User: What surface does this minibinder cover on its target, a DUF2442 domain-containing protein from Bacteroidota?

Target: MENIKRIWLTDEAVCIETKDGKTGKEYFTDYPSLKNATPGQREKYITSPFGIHWPDLDEDLSFGGFFRPKPEPTEIVKTFRKLHELNISAFARRLGISQPLMAAYLNGSKSPGEKRKKEIEKELHRIGQELIEISF

Starting binder: SKLIEYLSFLDEVAKDFNEEHMEELFDKAQEFKKAYNGEPKSEEERKLRERVRKLFRELIEKMLELLKKQ

Structure prediction before any mutation:
Amino acid sequence: MENIKRIWLTDEAVCIETKDGKTGKEYFTDYPSLKNATPGQREKYITSPFGIHWPDLDEDLSFGGFFRPKPEPTEIVKTFRKLHELNISAFARRLGISQPLMAAYLNGSKSPGEKRKKEIEKELHRIGQELIEISF
Amino acid sequence: SKLIEYLSFLDEVAKDFNEEHMEELFDKAQEFKKAYNGEPKSEEERKLRERVRKLFRELIEKMLELLKKQ
Repeated sequence: MENIKRIWLTDEAVCIETKDGKTGKEYFTDYPSLKNATPGQREKYITSPFGIHWPDLDEDLSFGGFFRPKPEPTEIVKTFRKLHELNISAFARRLGISQPLMAAYLNGSKSPGEKRKKEIEKELHRIGQELIEISF
Repeated sequence: SKLIEYLSFLDEVAKDFNEEHMEELFDKAQEFKKAYNGEPKSEEERKLRERVRKLFRELIEKMLELLKKQ
């Protein structure tokens, strides 16, 4: 059992600090329930000696899991971690793929092929161009 | 299958319900959700996934309640 000093949320992640000064984070993009949650829903967690729990989202993160080795994130994953305003379900619809498939790409359980990577990139660029063209 | 392994594990936790299983229960629940986030291959798999999910939730809630009494 980890001896936890504090827990806090950022736009990208839930973070913890142990009493001996170790810090760890878990990114919302790795957990569809948390990625799709509002900031208010993310704040409604409870703690136990073993982890952080969101009963309303059916999500539980062990403290030990914050410190287990993880694969190096792909550039796509790094990008989506920063795009906290982007709804994953909506982005999946723009690509014409299911939300579960998009979520699998973002949590690392599946890797997009080269064609799919280019489709994701093009769609991100298209969104960016749409933003540039906004006029009121 | 891996889903049957989860059911077997959950049955063991239910039969010997105590704090020793807490970290493993939370870790396996997390593992399950990551592994089975895509489309199910069949209606049978969908039903099995839902049963596993429900059992994890039920046991986690009972474990959290047990921890509150400490």

Reply: Its second and third helices cover the target's exposed Phe50 and His53, the acidic stretch from Asp58 to Asp60, and nearby Tyr31, Ser62 and Arg68. All structures and binding effects here are model predictions, untested by experiment.

User: With that binder as the baseline, what does Lys33→Gln do?

Reply: The design is a far poorer predicted binder. Lys33, on helix 2, forms a salt bridge with the target's Asp58 and hydrogen-bonds to its backbone. Neutral glutamine yields no reliable placement, suggesting the charge matters.

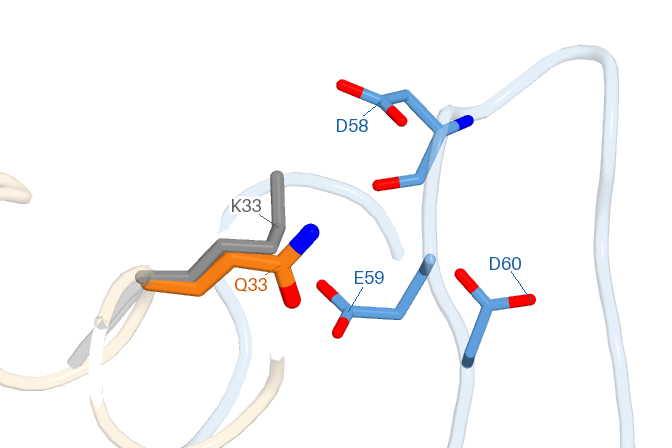
Lys33→Gln overlaid on the baseline pose near the target's Asp58 and Asp60, with the old side chain gray, the new one orange and target residues blue. The close-ups each come from a single predicted structure, whose polar contacts are dashed; the description keeps to bonds found in a majority of the models.

User: And Arg57→Glu, on helix 3?

Reply: The modelled interface deteriorates sharply. Arg57 pairs with the target's Asp58 and Asp60. Glutamate probably repels both, and the model cannot dock the binder with confidence.

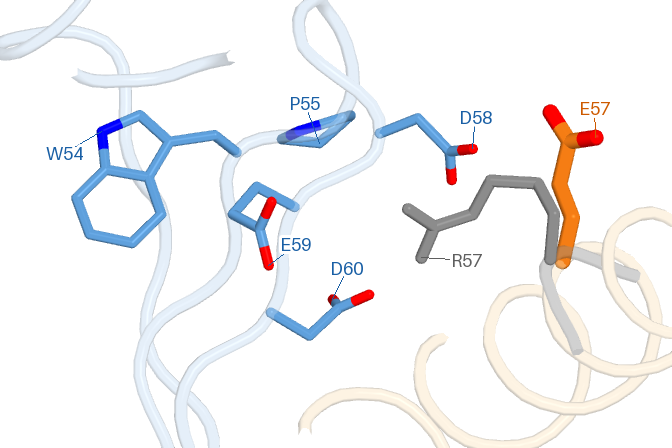
Arg57→Glu beside the target's Asp58 and Asp60.

User: What about Met22→Glu, on helix 2?

Reply: Binding is less likely, by the model. Methionine rests against the target's Phe50. Glutamate still touches it and adds hydrogen bonds to the target's Ser48 and Phe50 backbone, but binder Glu23 loses its salt bridge to target Arg68. Added bonds need not outweigh losses elsewhere.

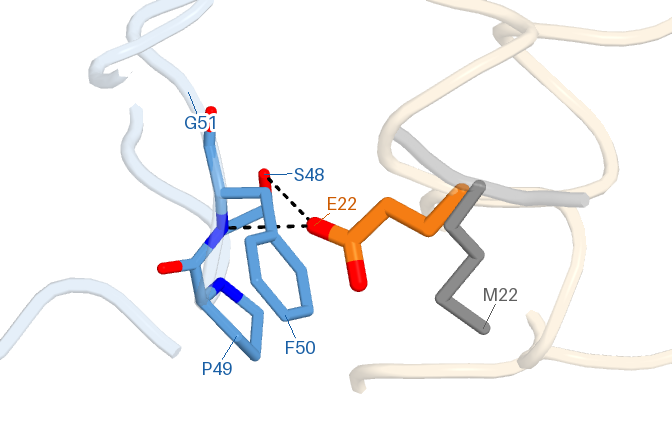
Met22→Glu near the target's Ser48 and Phe50.

User: How does Gln30→Ser fare?

Reply: It makes a better predicted binder and becomes the baseline. Glutamine, midway along helix 2, hydrogen-bonds to the target's Tyr31. Serine still touches that ring but bonds to the target's Glu59 and Asp60 backbone instead. A short polar group may fit this stretch more easily.

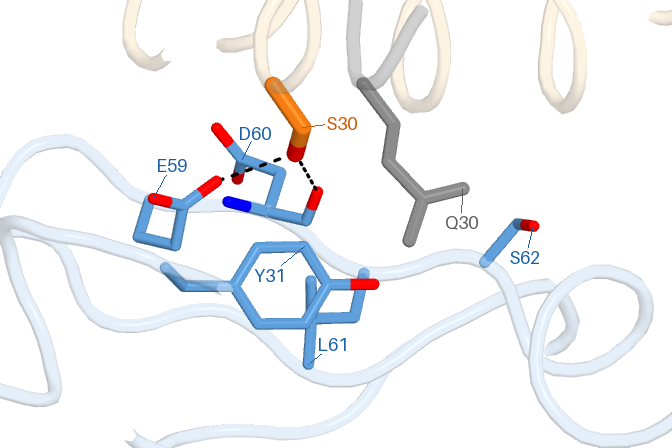
Gln30→Ser among the target's Tyr31, Glu59 and Asp60.

User: What happens with Glu23→Tyr?

Reply: The modelled interface deteriorates. Tyrosine reaches the target's Phe50 and Met1 backbone but gives up glutamate's salt bridge with target Arg68, which may be worth more.

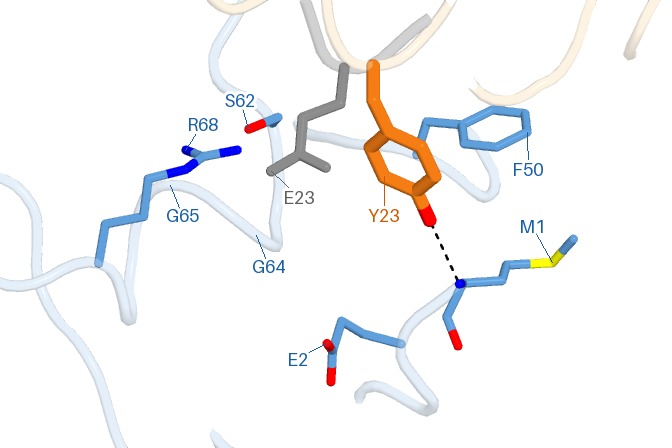
Glu23→Tyr near the target's Met1, Phe50 and Arg68.

User: And Phe26→Trp?

Reply: This design is more likely to bind, by the model, and is the new baseline. Phenylalanine lies against the target's Phe50, His53, Asp60 and Ser62. Tryptophan extends to the target's Ser48, Gly51 and Ile52 and hydrogen-bonds to its Leu61 backbone, so the larger ring probably fills the site better. The binder shifts, and its Glu23 trades target Arg68 for Phe50.

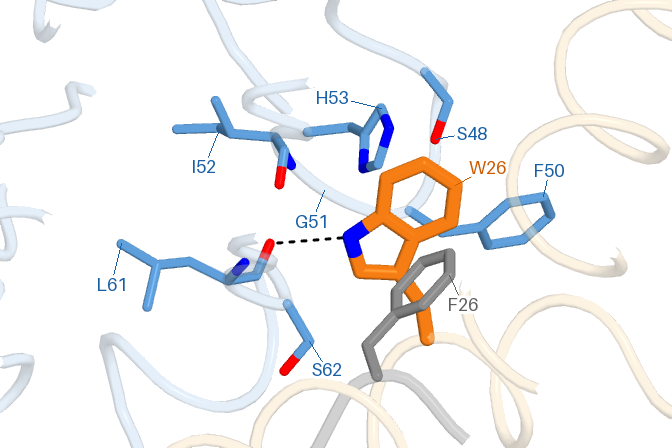
Phe26→Trp amid the target's Phe50, Ile52, His53 and Leu61.

User: What about Trp26→His together with Ala29→Tyr?

Reply: Predicted binding is much poorer. No dependable pose emerges. Histidine offers less surface than tryptophan, while tyrosine adds bulk where alanine only grazes the target's Asp60. Either could be responsible.

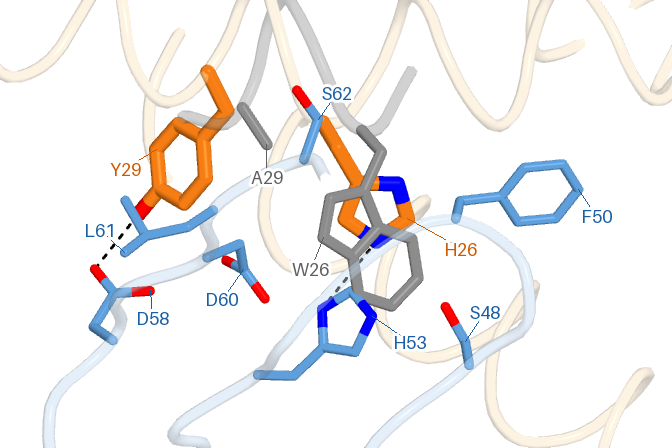
Trp26→His and Ala29→Tyr near the target's Phe50, His53 and Asp60.

User: And Leu64→Lys, on helix 3?

Reply: By the model, binding becomes far less likely. Leucine nestles against the target's Ile46 and His53. With lysine the binder finds no convincing position, plausibly because burying a charge there is costly.

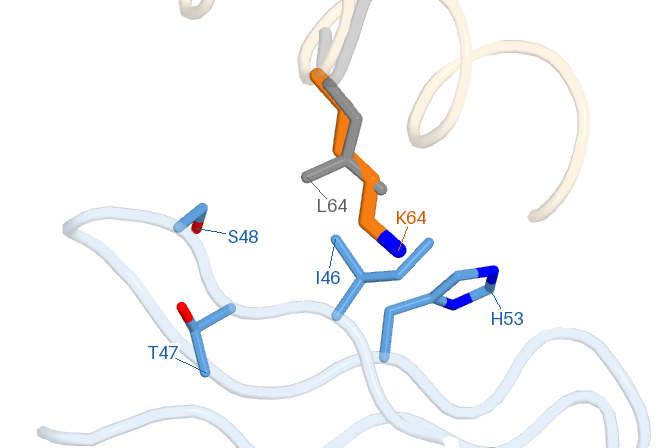
Leu64→Lys overlaid on the baseline pose beside the target's Ile46 and His53.

User: What does Asn37→His do, in the loop after helix 2?

Reply: The modelled interface is about as good as before, so the baseline stays. Both residues touch the target's Pro32. Histidine adds a hydrogen bond to target Asn107, perhaps offset by binder Trp26 losing its own to target Leu61.

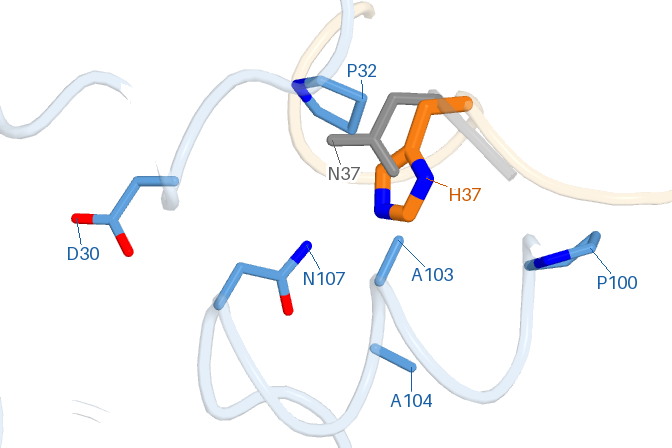
Asn37→His near the target's Pro32 and Asn107.

User: How about Glu23→Leu with Glu61→Ser?

Reply: The pair gives a poorer predicted binder. Leucine touches the target's Phe50 as glutamate does, while serine, on helix 3, loses Glu61's hydrogen bond and packing with target His53. That may contribute, but neither change is tested alone.

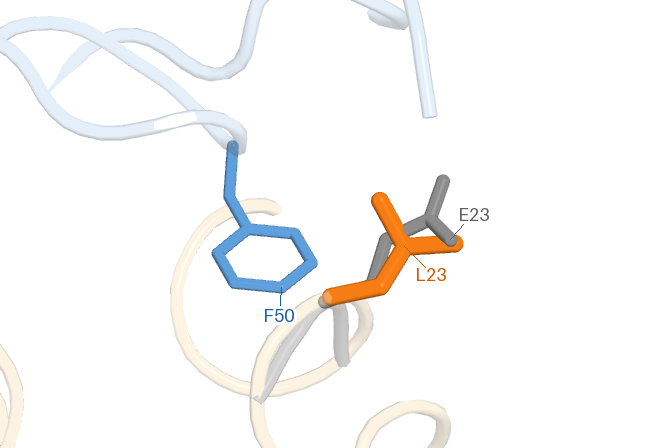
Glu23→Leu beside the target's Phe50.

User: And Asn37→Tyr with Met63→Val?

Reply: The modelled interface improves, and both changes enter the baseline. Tyrosine keeps asparagine's contact with the target's Pro32, spreads onto its Gln99, Pro100 and Ala103, and hydrogen-bonds to Gln99. Valine, on helix 3, gives up methionine's contact with target Phe50, which binder Glu19 now touches. The ring's wider reach is a plausible reason, though the credit cannot be separated.

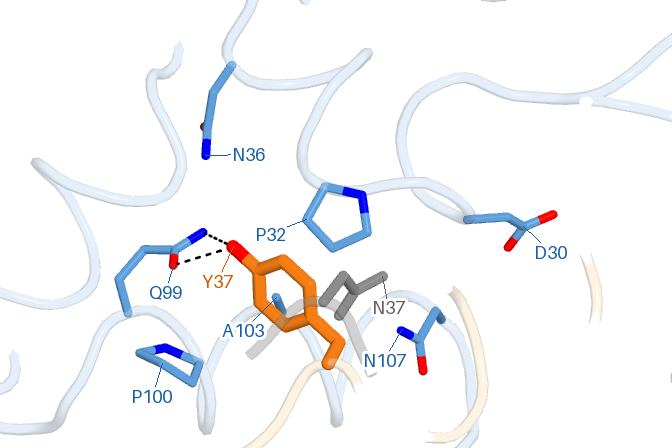
Asn37→Tyr among the target's Pro32, Gln99, Pro100 and Ala103.

User: What about Ala29→Ser with Glu39→Asp?

Reply: This is a much poorer predicted binder. Ala29 now sits against the target's Asp60, while Glu39, in the loop, only brushes target Pro100. These modest changes leave no trustworthy pose, and the contacts do not show why.

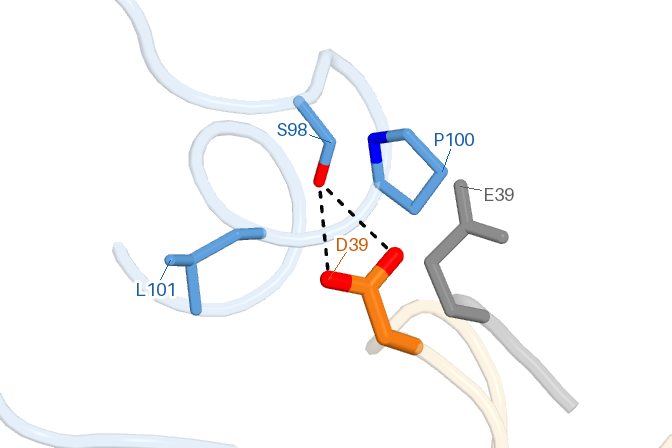
Glu39→Asp near the target's Pro100.

User: And Glu61→Asp?

Reply: The model rates it less likely to bind. Aspartate keeps the hydrogen bond to the target's His53 but no longer packs against it, probably because it is shorter.

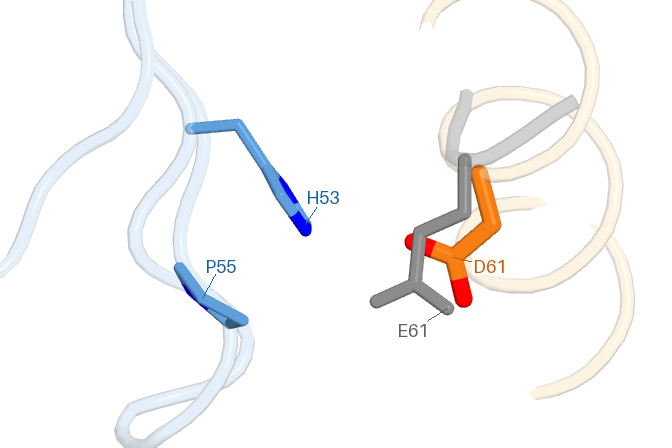
Glu61→Asp beside the target's His53 and Pro55.

User: What comes of Gly38→Tyr?

Reply: The modelled interface deteriorates badly. Glycine skims the target's Pro100; tyrosine finds no lasting contact, and neighboring binder Tyr37 loses its hydrogen bond to target Gln99. The loop may need a backbone shape that glycine adopts easily.

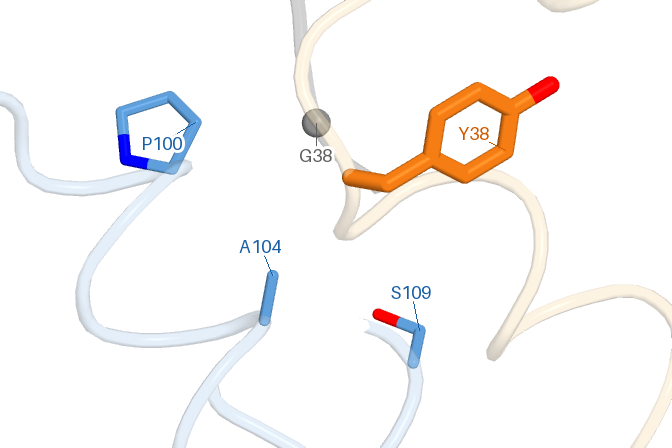
Gly38→Tyr near the target's Pro100 and Ala104.

User: And Glu61→Gln?

Reply: Predicted binding is essentially unchanged, and the baseline keeps glutamate. Glutamine has no consistent hold on the target's His53, so that contact appears dispensable. The contacts alone do not explain why aspartate fares worse.

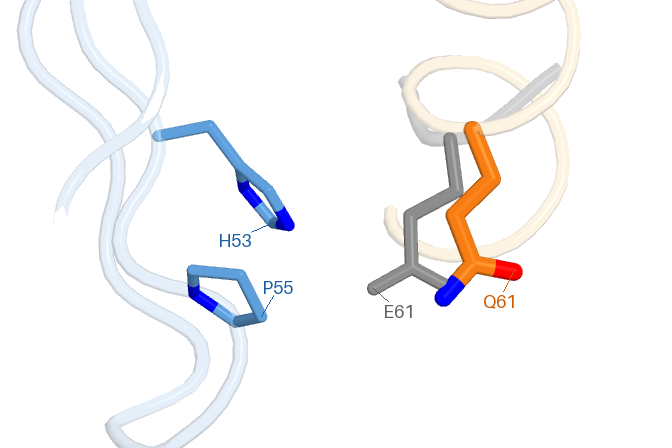
Glu61→Gln beside the target's His53 and Pro55.

User: What about Asp27→Gln, on helix 2?

Reply: It is about as likely to bind, by the model, so aspartate stays. Glutamine keeps the hydrogen bond to the target's Ser62 and replaces the salt bridge to target Arg68 with a hydrogen bond. A neutral polar partner seems sufficient.

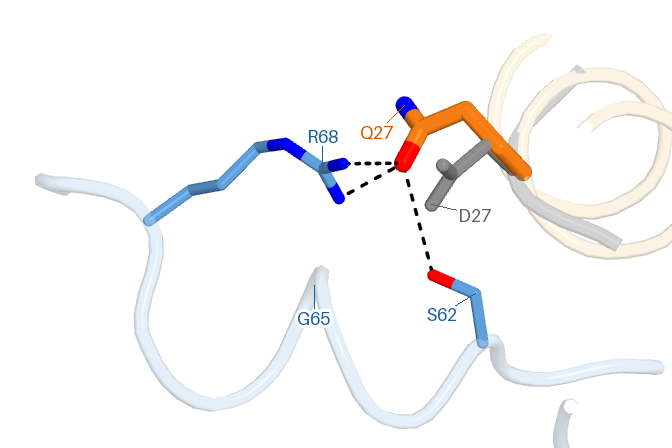
Asp27→Gln near the target's Ser62 and Arg68.

User: And Leu64→Tyr?

Reply: The result is a far poorer predicted binder. Tyrosine keeps leucine's contacts with the target's Ile46, Ser48 and His53, adding Thr47 and a hydrogen bond to the Ile46 backbone. However, binder Arg57 loses its bond to the target's Pro55 backbone. The ring may be too bulky for helix 3 to sit well.

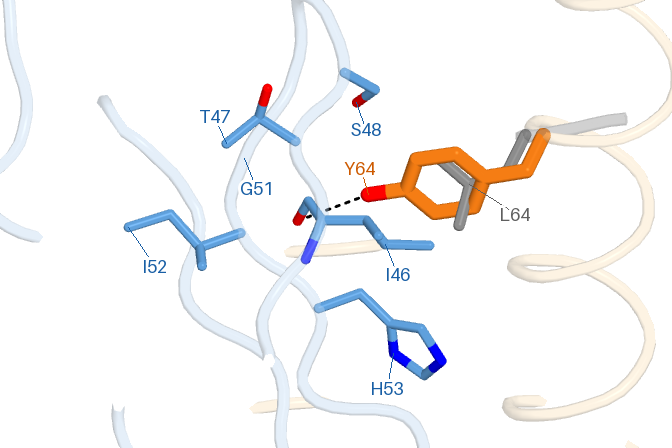
Leu64→Tyr among the target's Ile46, Thr47, Ser48 and His53.

User: Which design is best overall?

Reply: The one carrying Gln30→Ser, Phe26→Trp, Asn37→Tyr and Met63→Val. It is a far better predicted binder than the start, with a confidently modelled interface.

Final binder: SKLIEYLSFLDEVAKDFNEEHMEELWDKASEFKKAYYGEPKSEEERKLRERVRKLFRELIEKVLELLKKQ

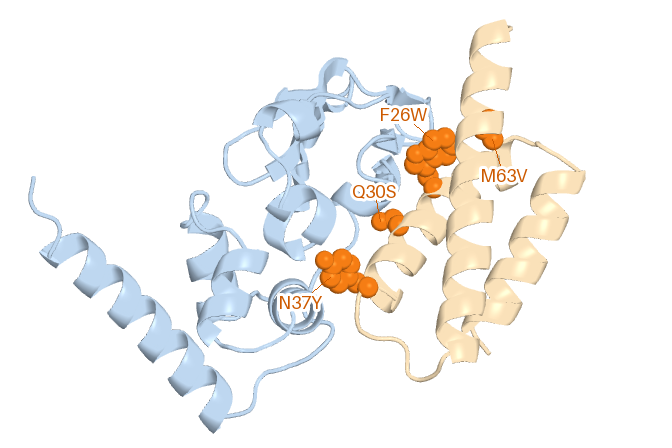
The final complex, with the target pale blue, the binder pale orange and side chains that differ from the start as orange spheres.

User: So what does this target want from a binder?

Reply: The predictions favor a large aromatic at binder position 26 against the target's Phe50 region, with methionine at 22 and a compact hydrophobic residue at 64, beside target Ile46 and His53. They favor positive side chains at binder positions 33 and 57, near the acidic stretch, a small polar one at 30, and a hydrogen-bonding one at 27. Tyrosine at 37, supported only alongside valine at 63, extends the interface toward target Pro100.

They disfavor removing or reversing those positive charges, glutamate at 22, tyrosine at 23, lysine or tyrosine at 64, shortening Glu61, and bulk in place of Gly38. Alanine is the cautious choice at 29, although it is only ever replaced alongside another change.